# A minibinder against an archaeal DUF2769 protein

A proline in a cysteine-rich loop lies at the heart of this binding site, with hydrophobic side chains and glycines close by and charged residues farther out. The target is a DUF2769 domain-containing protein from Archaea, and its partner is a 78-residue minibinder. Every structure and every effect on binding described here comes from computation, not from experiment.

Target sequence: MDKKEAVKLCMCGKCPSYIECKEEIAFCLSTTGKSKCIKEEKGCLCPGCPVHEKMGFKHVYYCMRGNEKDQYAKK

Starting binder: GPPGRHLPGMSEAELRRRIAPFPGLSVEWVRRYRRRVRRLIREAERDPEYSARYRRDLREQLVNAEVFLEYRERLAAN

Predicted starting complex, target first:
């Protein structure tokens, strides 16, 4: 899935944790990376996000904790 | 209808906190979310790569979804 398509489907902009600060969304993608602005985990919509499901992702809070690989490494 | 699993005894503050993640989302969307979260929890129980923290996060998100759906069911009954 390319980034442009992911941004169209992404739920980050509707997420309670999201802070608008001119960052591209789809923080779960390795090309996007963690947010520099989101500071508090107030809930996560990723399990219901089409990008998350299509990519077969398992984790949550990519905006704070990093992408899927990063989160497996930080057990 | 009879009260659900979560709303009896829940404070207004906890209710607001638990439903806050889903503003403007439909009951159907949250039902799919709950179904997906339940599946992820089952998978995490069998996968040593998931930490206790991530399993706990999934369970919290499940409770949030269940509370939201009970809340919306209560509103529809009125």
């Amino acid at each position: 899935m390319d980034k442009k398509e992911a941004v169209k489907l992404c739920m980050c902009g509707k997420c309670p944790s999201y802070i608008e600060c001119k960052e591209e969304i789809a923080f779960c993608l390795s090309t996007t990376g963690k947010s520099k602005c989101i500071k508090e985990e107030k809930g996560c919509l990723c399990p219901g996000c089409p990008v998350h499901e299509k990519m077969g992702f398992k984790h949550v809070y990519y905006c704070m904790r990093g992408n899927e690989k990063d989160q497996y490494a930080k057990k | 209808g009879p009260p659900g699993r979560h709303l009896p005894g829940m404070s207004e503050a906890e209710l607001r906190r638990r439903i806050a993640p889903f503003p403007g989302l439909s009951v159907e969307w949250v039902r799919r979310y709950r179904r997906r979260v339940r599946r992820l929890i089952r998978e995490a129980e069998r996968d040593p790569e998931y930490s206790a923290r991530y399993r706990r996060d999934l369970r919290e998100q499940l409770v949030n979804a269940e509370v939201f759906l009970e809340y919306r069911e209560r509103l529809a009954a009125n």

The binder's second helix lies across that proline, target Pro47, touching it with Tyr33, Arg36, Val37 and Leu40. The binder loop that follows reaches toward the target's C-terminal tail, and the third helix passes target His59, Val60 and Arg65. Each candidate makes its replacements in the running best, which is initially the starting binder.

## The edges of the site and the central helix

The first candidate combines A20V and E49Q, and predicted affinity is essentially unchanged. In the first helix, valine only grazes target Pro16, as alanine did. In the loop, the neutral Gln49 gives up glutamate's salt bridge to target Lys75 and rests against target Tyr72, perhaps an even trade. Neither replacement is kept.

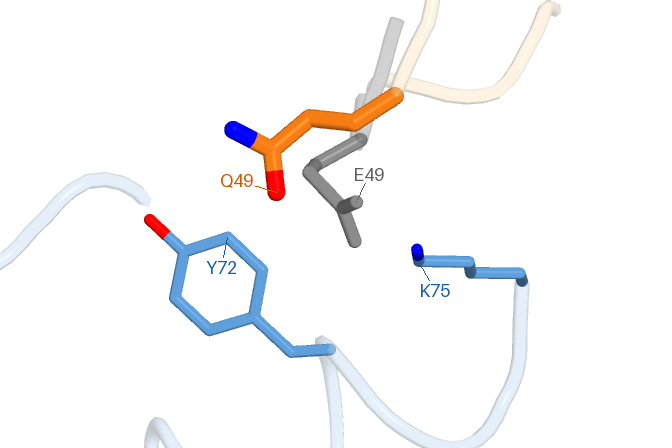
E49Q near target Tyr72 and Lys75, with the old side chain in gray, the new one in orange and target residues in blue. Only one of the repeated predictions is pictured each time, with dashes for its possible hydrogen bonds; only those that persist from model to model count as bonds in the text.

With R36M and D57K, predicted affinity decreases sharply. Binder Arg36 had lain against target Pro47 and Glu53 while hydrogen-bonding to His52 and the backbone of Pro47 and Phe57. Binder Asp57 had formed a salt bridge with target Arg65. The candidate has no reliable pose, so any explanation is inference: methionine cannot donate arginine's hydrogen bonds, and lysine would bring a positive charge toward Arg65.

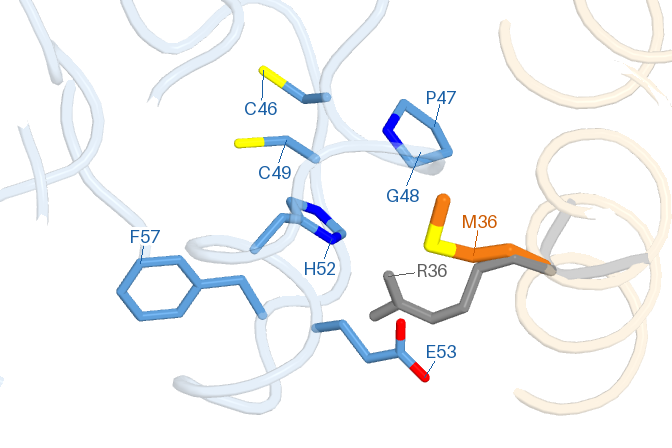
R36M laid onto the earlier design's pose, near target Pro47, His52, Glu53 and Phe57.

L40M with R53Q ranks about level with the running best and is set aside. Binder Met40 stays on target Pro47 and exchanges Lys58 for His52. In the third helix, Gln53 loses a salt bridge to target Glu41 but also removes a like charge near target Arg65, effects that may cancel.

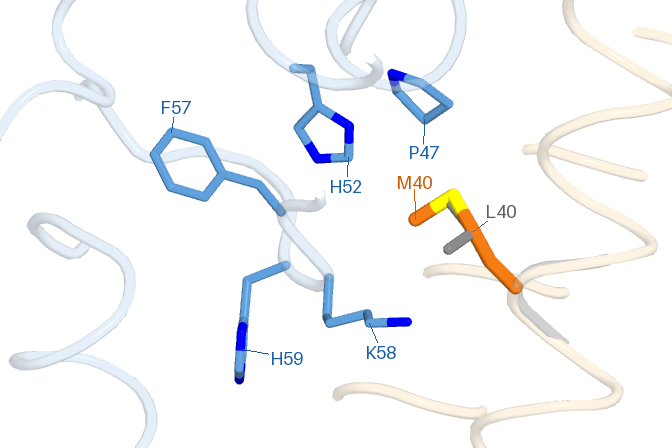
L40M among target Pro47, His52 and Lys58.

The predicted effect of D47E with Q61Y is negative. Neither acid at binder position 47 holds a steady target contact. In the third helix, Tyr61 settles against target Cys44, Val60 and Tyr61, which glutamine only brushed. However, binder Arg36 loses its bond to the target Pro47 backbone, Leu40 leaves target Lys58, and Glu49 loses its salt bridge. The ring may gain its contacts at the expense of others.

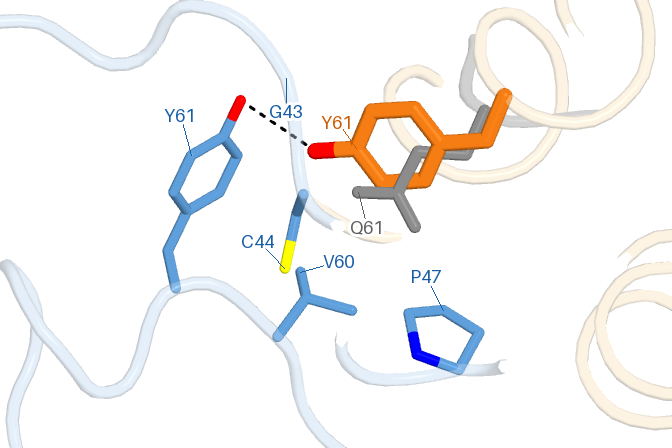
Q61Y beside target Cys44, Val60 and Tyr61.

R36Y with P48T is much less likely to bind, by the model. Binder Pro48 had no steady contact, whereas Arg36 was closely engaged around target Pro47. No dependable pose emerges. A rigid tyrosine ring may be unable to follow arginine's path, though losing the proline could also loosen the binder's loop.

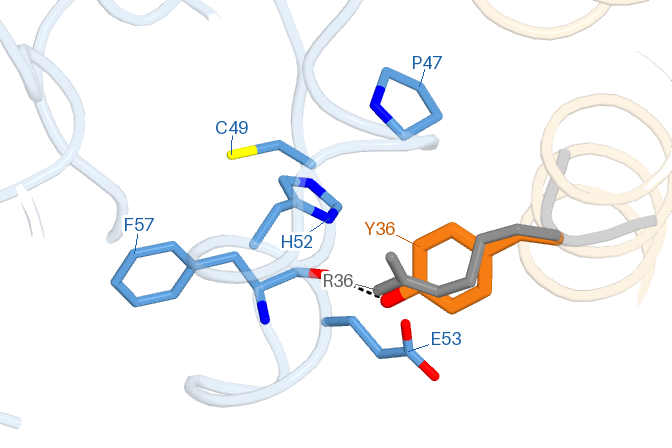
R36Y with target Pro47, His52, Glu53 and Phe57.

Pairing A20F with E49Q leaves predicted affinity about where it was. Binder Phe20 now reaches target Pro16, and Gln49 again moves from target Lys75 to Tyr72. Extra hydrophobic contact at this edge seems to add little, and the starting binder remains the running best.

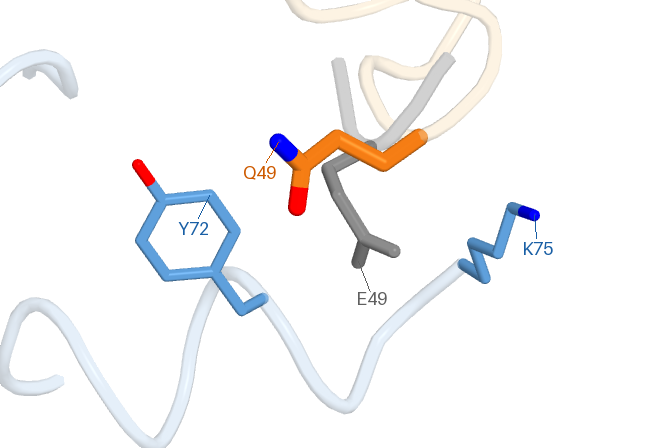
E49Q alongside target Tyr72 and Lys75.

## Around the target's cysteine-rich loop

Y33W and Q61W together are expected to hurt. Binder Tyr33 had hydrogen-bonded to the backbone of target Cys44. Tryptophan bonds to the Leu45 backbone instead and no longer packs against that leucine. Binder Trp61 covers the same patch that tyrosine did there, and the salt bridge to target Lys75 again disappears. Either bulky ring could be responsible.

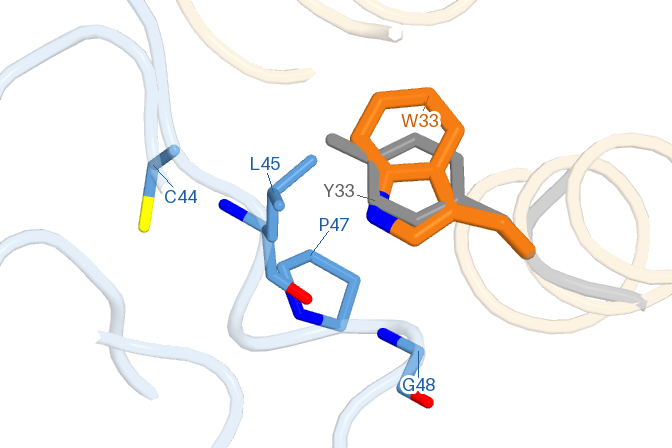
Y33W against target Cys44, Leu45, Pro47 and Gly48.

The candidate carrying R36T and D57N ranks lower. Threonine still touches target Pro47 but makes none of arginine's hydrogen bonds to the target, probably because it is too short. Uncharged Asn57 loses both the salt bridge to target Arg65 and the packing on Val60. Both positions shed contacts, so their shares of the loss cannot be separated.

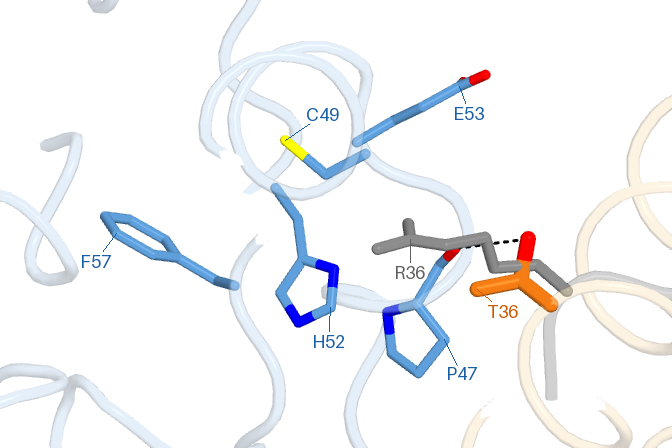
R36T near target Pro47, His52, Glu53 and Phe57.

With W29F and E49D, predicted affinity increases greatly. In the second helix, Phe29 keeps tryptophan's contacts with target Met11 and Gly48 but drops Leu45. Asp49 leaves target Lys75 for Tyr72, which also gains a hydrogen bond from binder Asp47. Elsewhere, binder Pro21 meets target Gly43, and binder Arg53 loses its salt bridge. The smaller ring may seat the helix better, and the shorter acid may suit the loop, but neither is tested alone. This candidate becomes the running best.

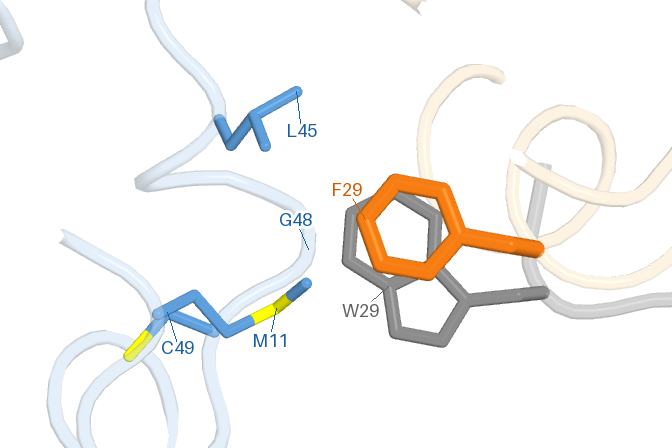
W29F beside target Met11, Leu45 and Gly48.

## The second helix and its flanking loops

R36Y with R39E has a strongly negative predicted effect. In the running best, Arg36 lies along target Pro47, His52 and Glu53 and hydrogen-bonds to His52 and the Phe57 backbone, while binder Arg39 just skims Glu53. The candidate cannot be placed with confidence. Removing both positive charges and adding an acid near a target glutamate is a plausible cause.

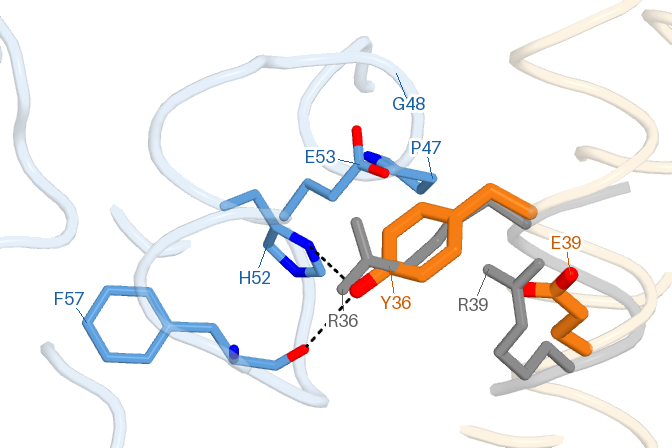
R36Y and R39E with target Pro47, His52, Glu53 and Phe57.

Y50Q with Q61Y ranks far lower. Binder Tyr50 had spread its ring over target Lys58, His59 and Tyr72 and hydrogen-bonded to the Lys58 backbone. Glutamine keeps that bond and adds one to His59, but the packing goes, and binder Asp47 and Asp49 both release Tyr72. Binder Tyr61 adds contact with target Cys44. Hydrogen bonds may be a poor substitute for the ring, although Q61Y also appeared in an earlier lower-ranking pair.

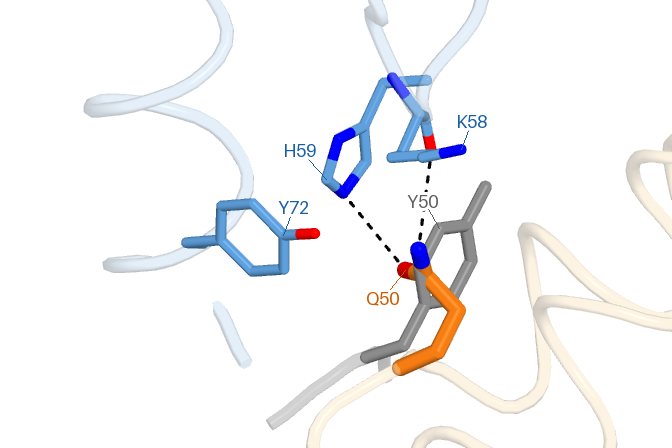
Y50Q among target Lys58, His59 and Tyr72.

Combining F29W with Y50A is expected to hurt considerably. The restored tryptophan regains target Leu45, while Ala50 has no lasting contact with the target. Binder Arg36 loses its bond to the target Phe57 backbone, and binder Asp47 its bond to Tyr72. The result fits a preference for phenylalanine at 29, for tyrosine at 50, or for both.

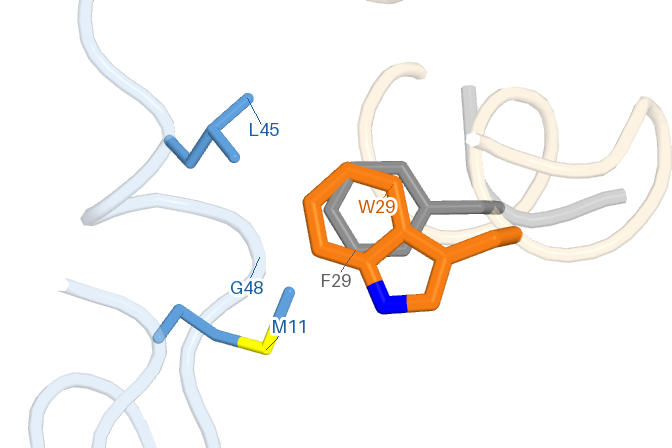
F29W against target Met11, Leu45 and Gly48.

For R36W with Y50I, predicted affinity decreases steeply. Tryptophan still touches target Pro47 and Glu53, and isoleucine still touches target Lys58 and Tyr72, but the hydrogen bonds from both positions vanish. Hydrophobic bulk alone appears insufficient where the target offers backbone and other polar groups as partners.

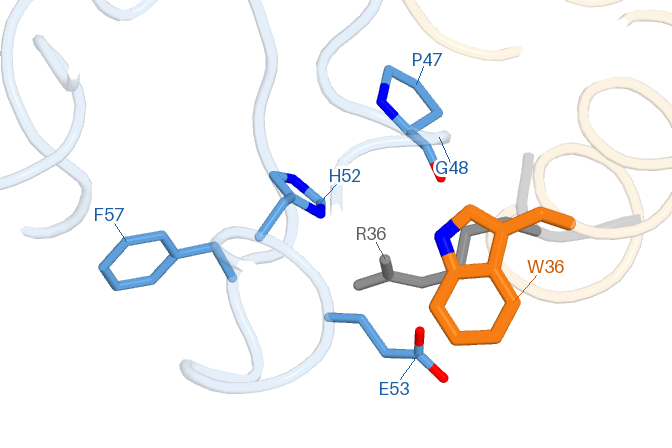
R36W near target Pro47, His52, Glu53 and Phe57.

Y33L and R36H make the design far less likely to bind, by the model. Leucine preserves packing on target Leu45 and Pro47 but has no hydroxyl for the Cys44 backbone. Histidine bonds to the target Pro47 backbone, without arginine's links to His52 and Phe57. The whole pose shifts, suggesting that one or both of the original side chains help position the helix.

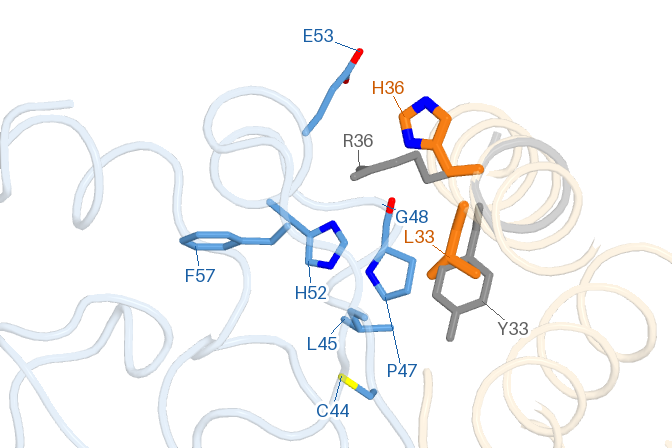
R36H and Y33L with target Cys44, Leu45, Pro47, His52 and Glu53.

The predicted effect of P21Y with V37L is large and negative. Binder Tyr21 stays on target Gly43 and adds a hydrogen bond to the Cys44 backbone, while Leu37 touches Pro47 as valine did. These local contacts do not explain the drop. Farther away, binder Asp47 and Asp49 lose target Tyr72, and Tyr50 loses its bond to target Lys58, so the added bulk may disturb how the binder sits.

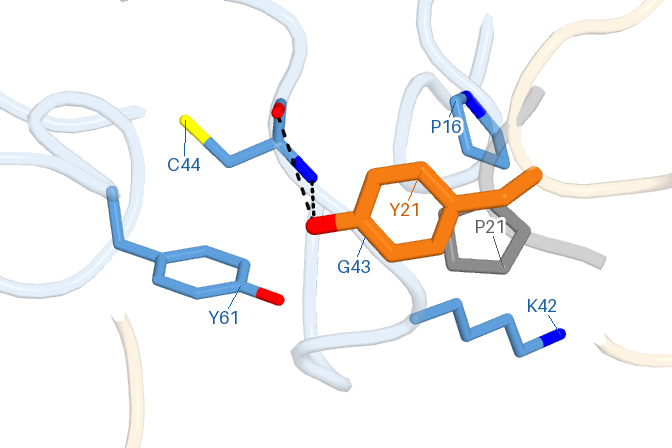
P21Y beside target Pro16, Gly43 and Cys44.

## The target's C-terminal tail

D47I with S51Q ranks higher. Binder Ile47 packs against the ring of target Tyr72, where aspartate had made a hydrogen bond. Whereas Ser51 touched target Lys75, the longer Gln51 bonds to the backbone of Gln71 and rests on Ala73. Binder Asp49 also gains a backbone-to-backbone hydrogen bond with Ala73, and binder Leu58 meets target Val60. A closer fit along the tail may outweigh the losses, which include the bond from Arg36 to target His52. Both replacements join the running best.

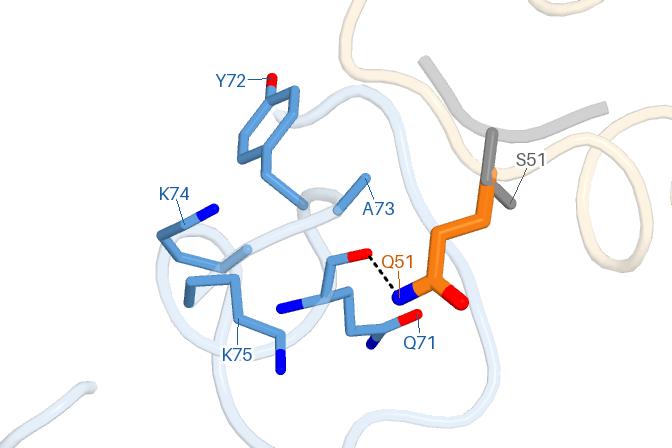
S51Q along target Gln71, Tyr72, Ala73 and Lys75.

With D49R and Y50P, predicted affinity decreases by a wide margin, and the running best stands. Neither new residue keeps a steady contact, so position 49 loses target Tyr72 and Ala73, and position 50 loses Lys58 and His59. Binder Leu40 also comes off target Pro47 and His52. Proline may distort the loop, and arginine may be unwelcome near the tail's lysines.

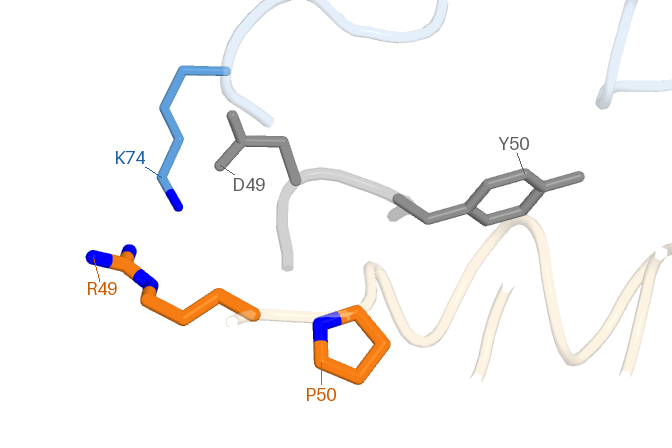
Y50P and D49R near target Lys74, with the old binder laid onto the new pose.

## The interface as a whole

The best design overall carries W29F, D47I, E49D and S51Q. It ranks far above the starting binder, and its interface is predicted with confidence.

Final binder: GPPGRHLPGMSEAELRRRIAPFPGLSVEFVRRYRRRVRRLIREAERIPDYQARYRRDLREQLVNAEVFLEYRERLAAN

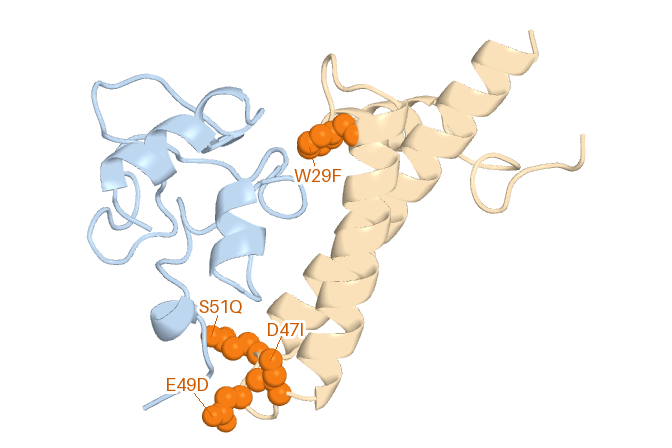
The final complex, with the target in pale blue, the binder in pale orange and the side chains that differ from the start as orange spheres.

The predictions favor a binder helix that covers the target's cysteine-rich loop with Phe29, Tyr33, Val37 and a hydrophobic residue such as leucine at 40, with Tyr33 also bonding to the target backbone. They favor arginine at 36, whose long side chain lies on target Pro47 and, in the final design, forms a salt bridge with Glu53. In the following loop they favor Tyr50, which combines ring packing with a hydrogen bond to the backbone of target Lys58. Every candidate that replaces Arg36 or Tyr50 ranks lower, though always with a second replacement alongside.

Along the target's tail, the preferred combination is a hydrophobic Ile47, a short Asp49 and a Gln51 able to reach the backbone. Binder Asp57 is worth keeping opposite target Arg65, while position 20 appears tolerant. The predictions argue against large rings at binder position 61, tryptophan at 29 or 33, enlarging 21 and 37 together, and any new contact that costs the hydrogen bonds and packing around target Pro47 and Lys58.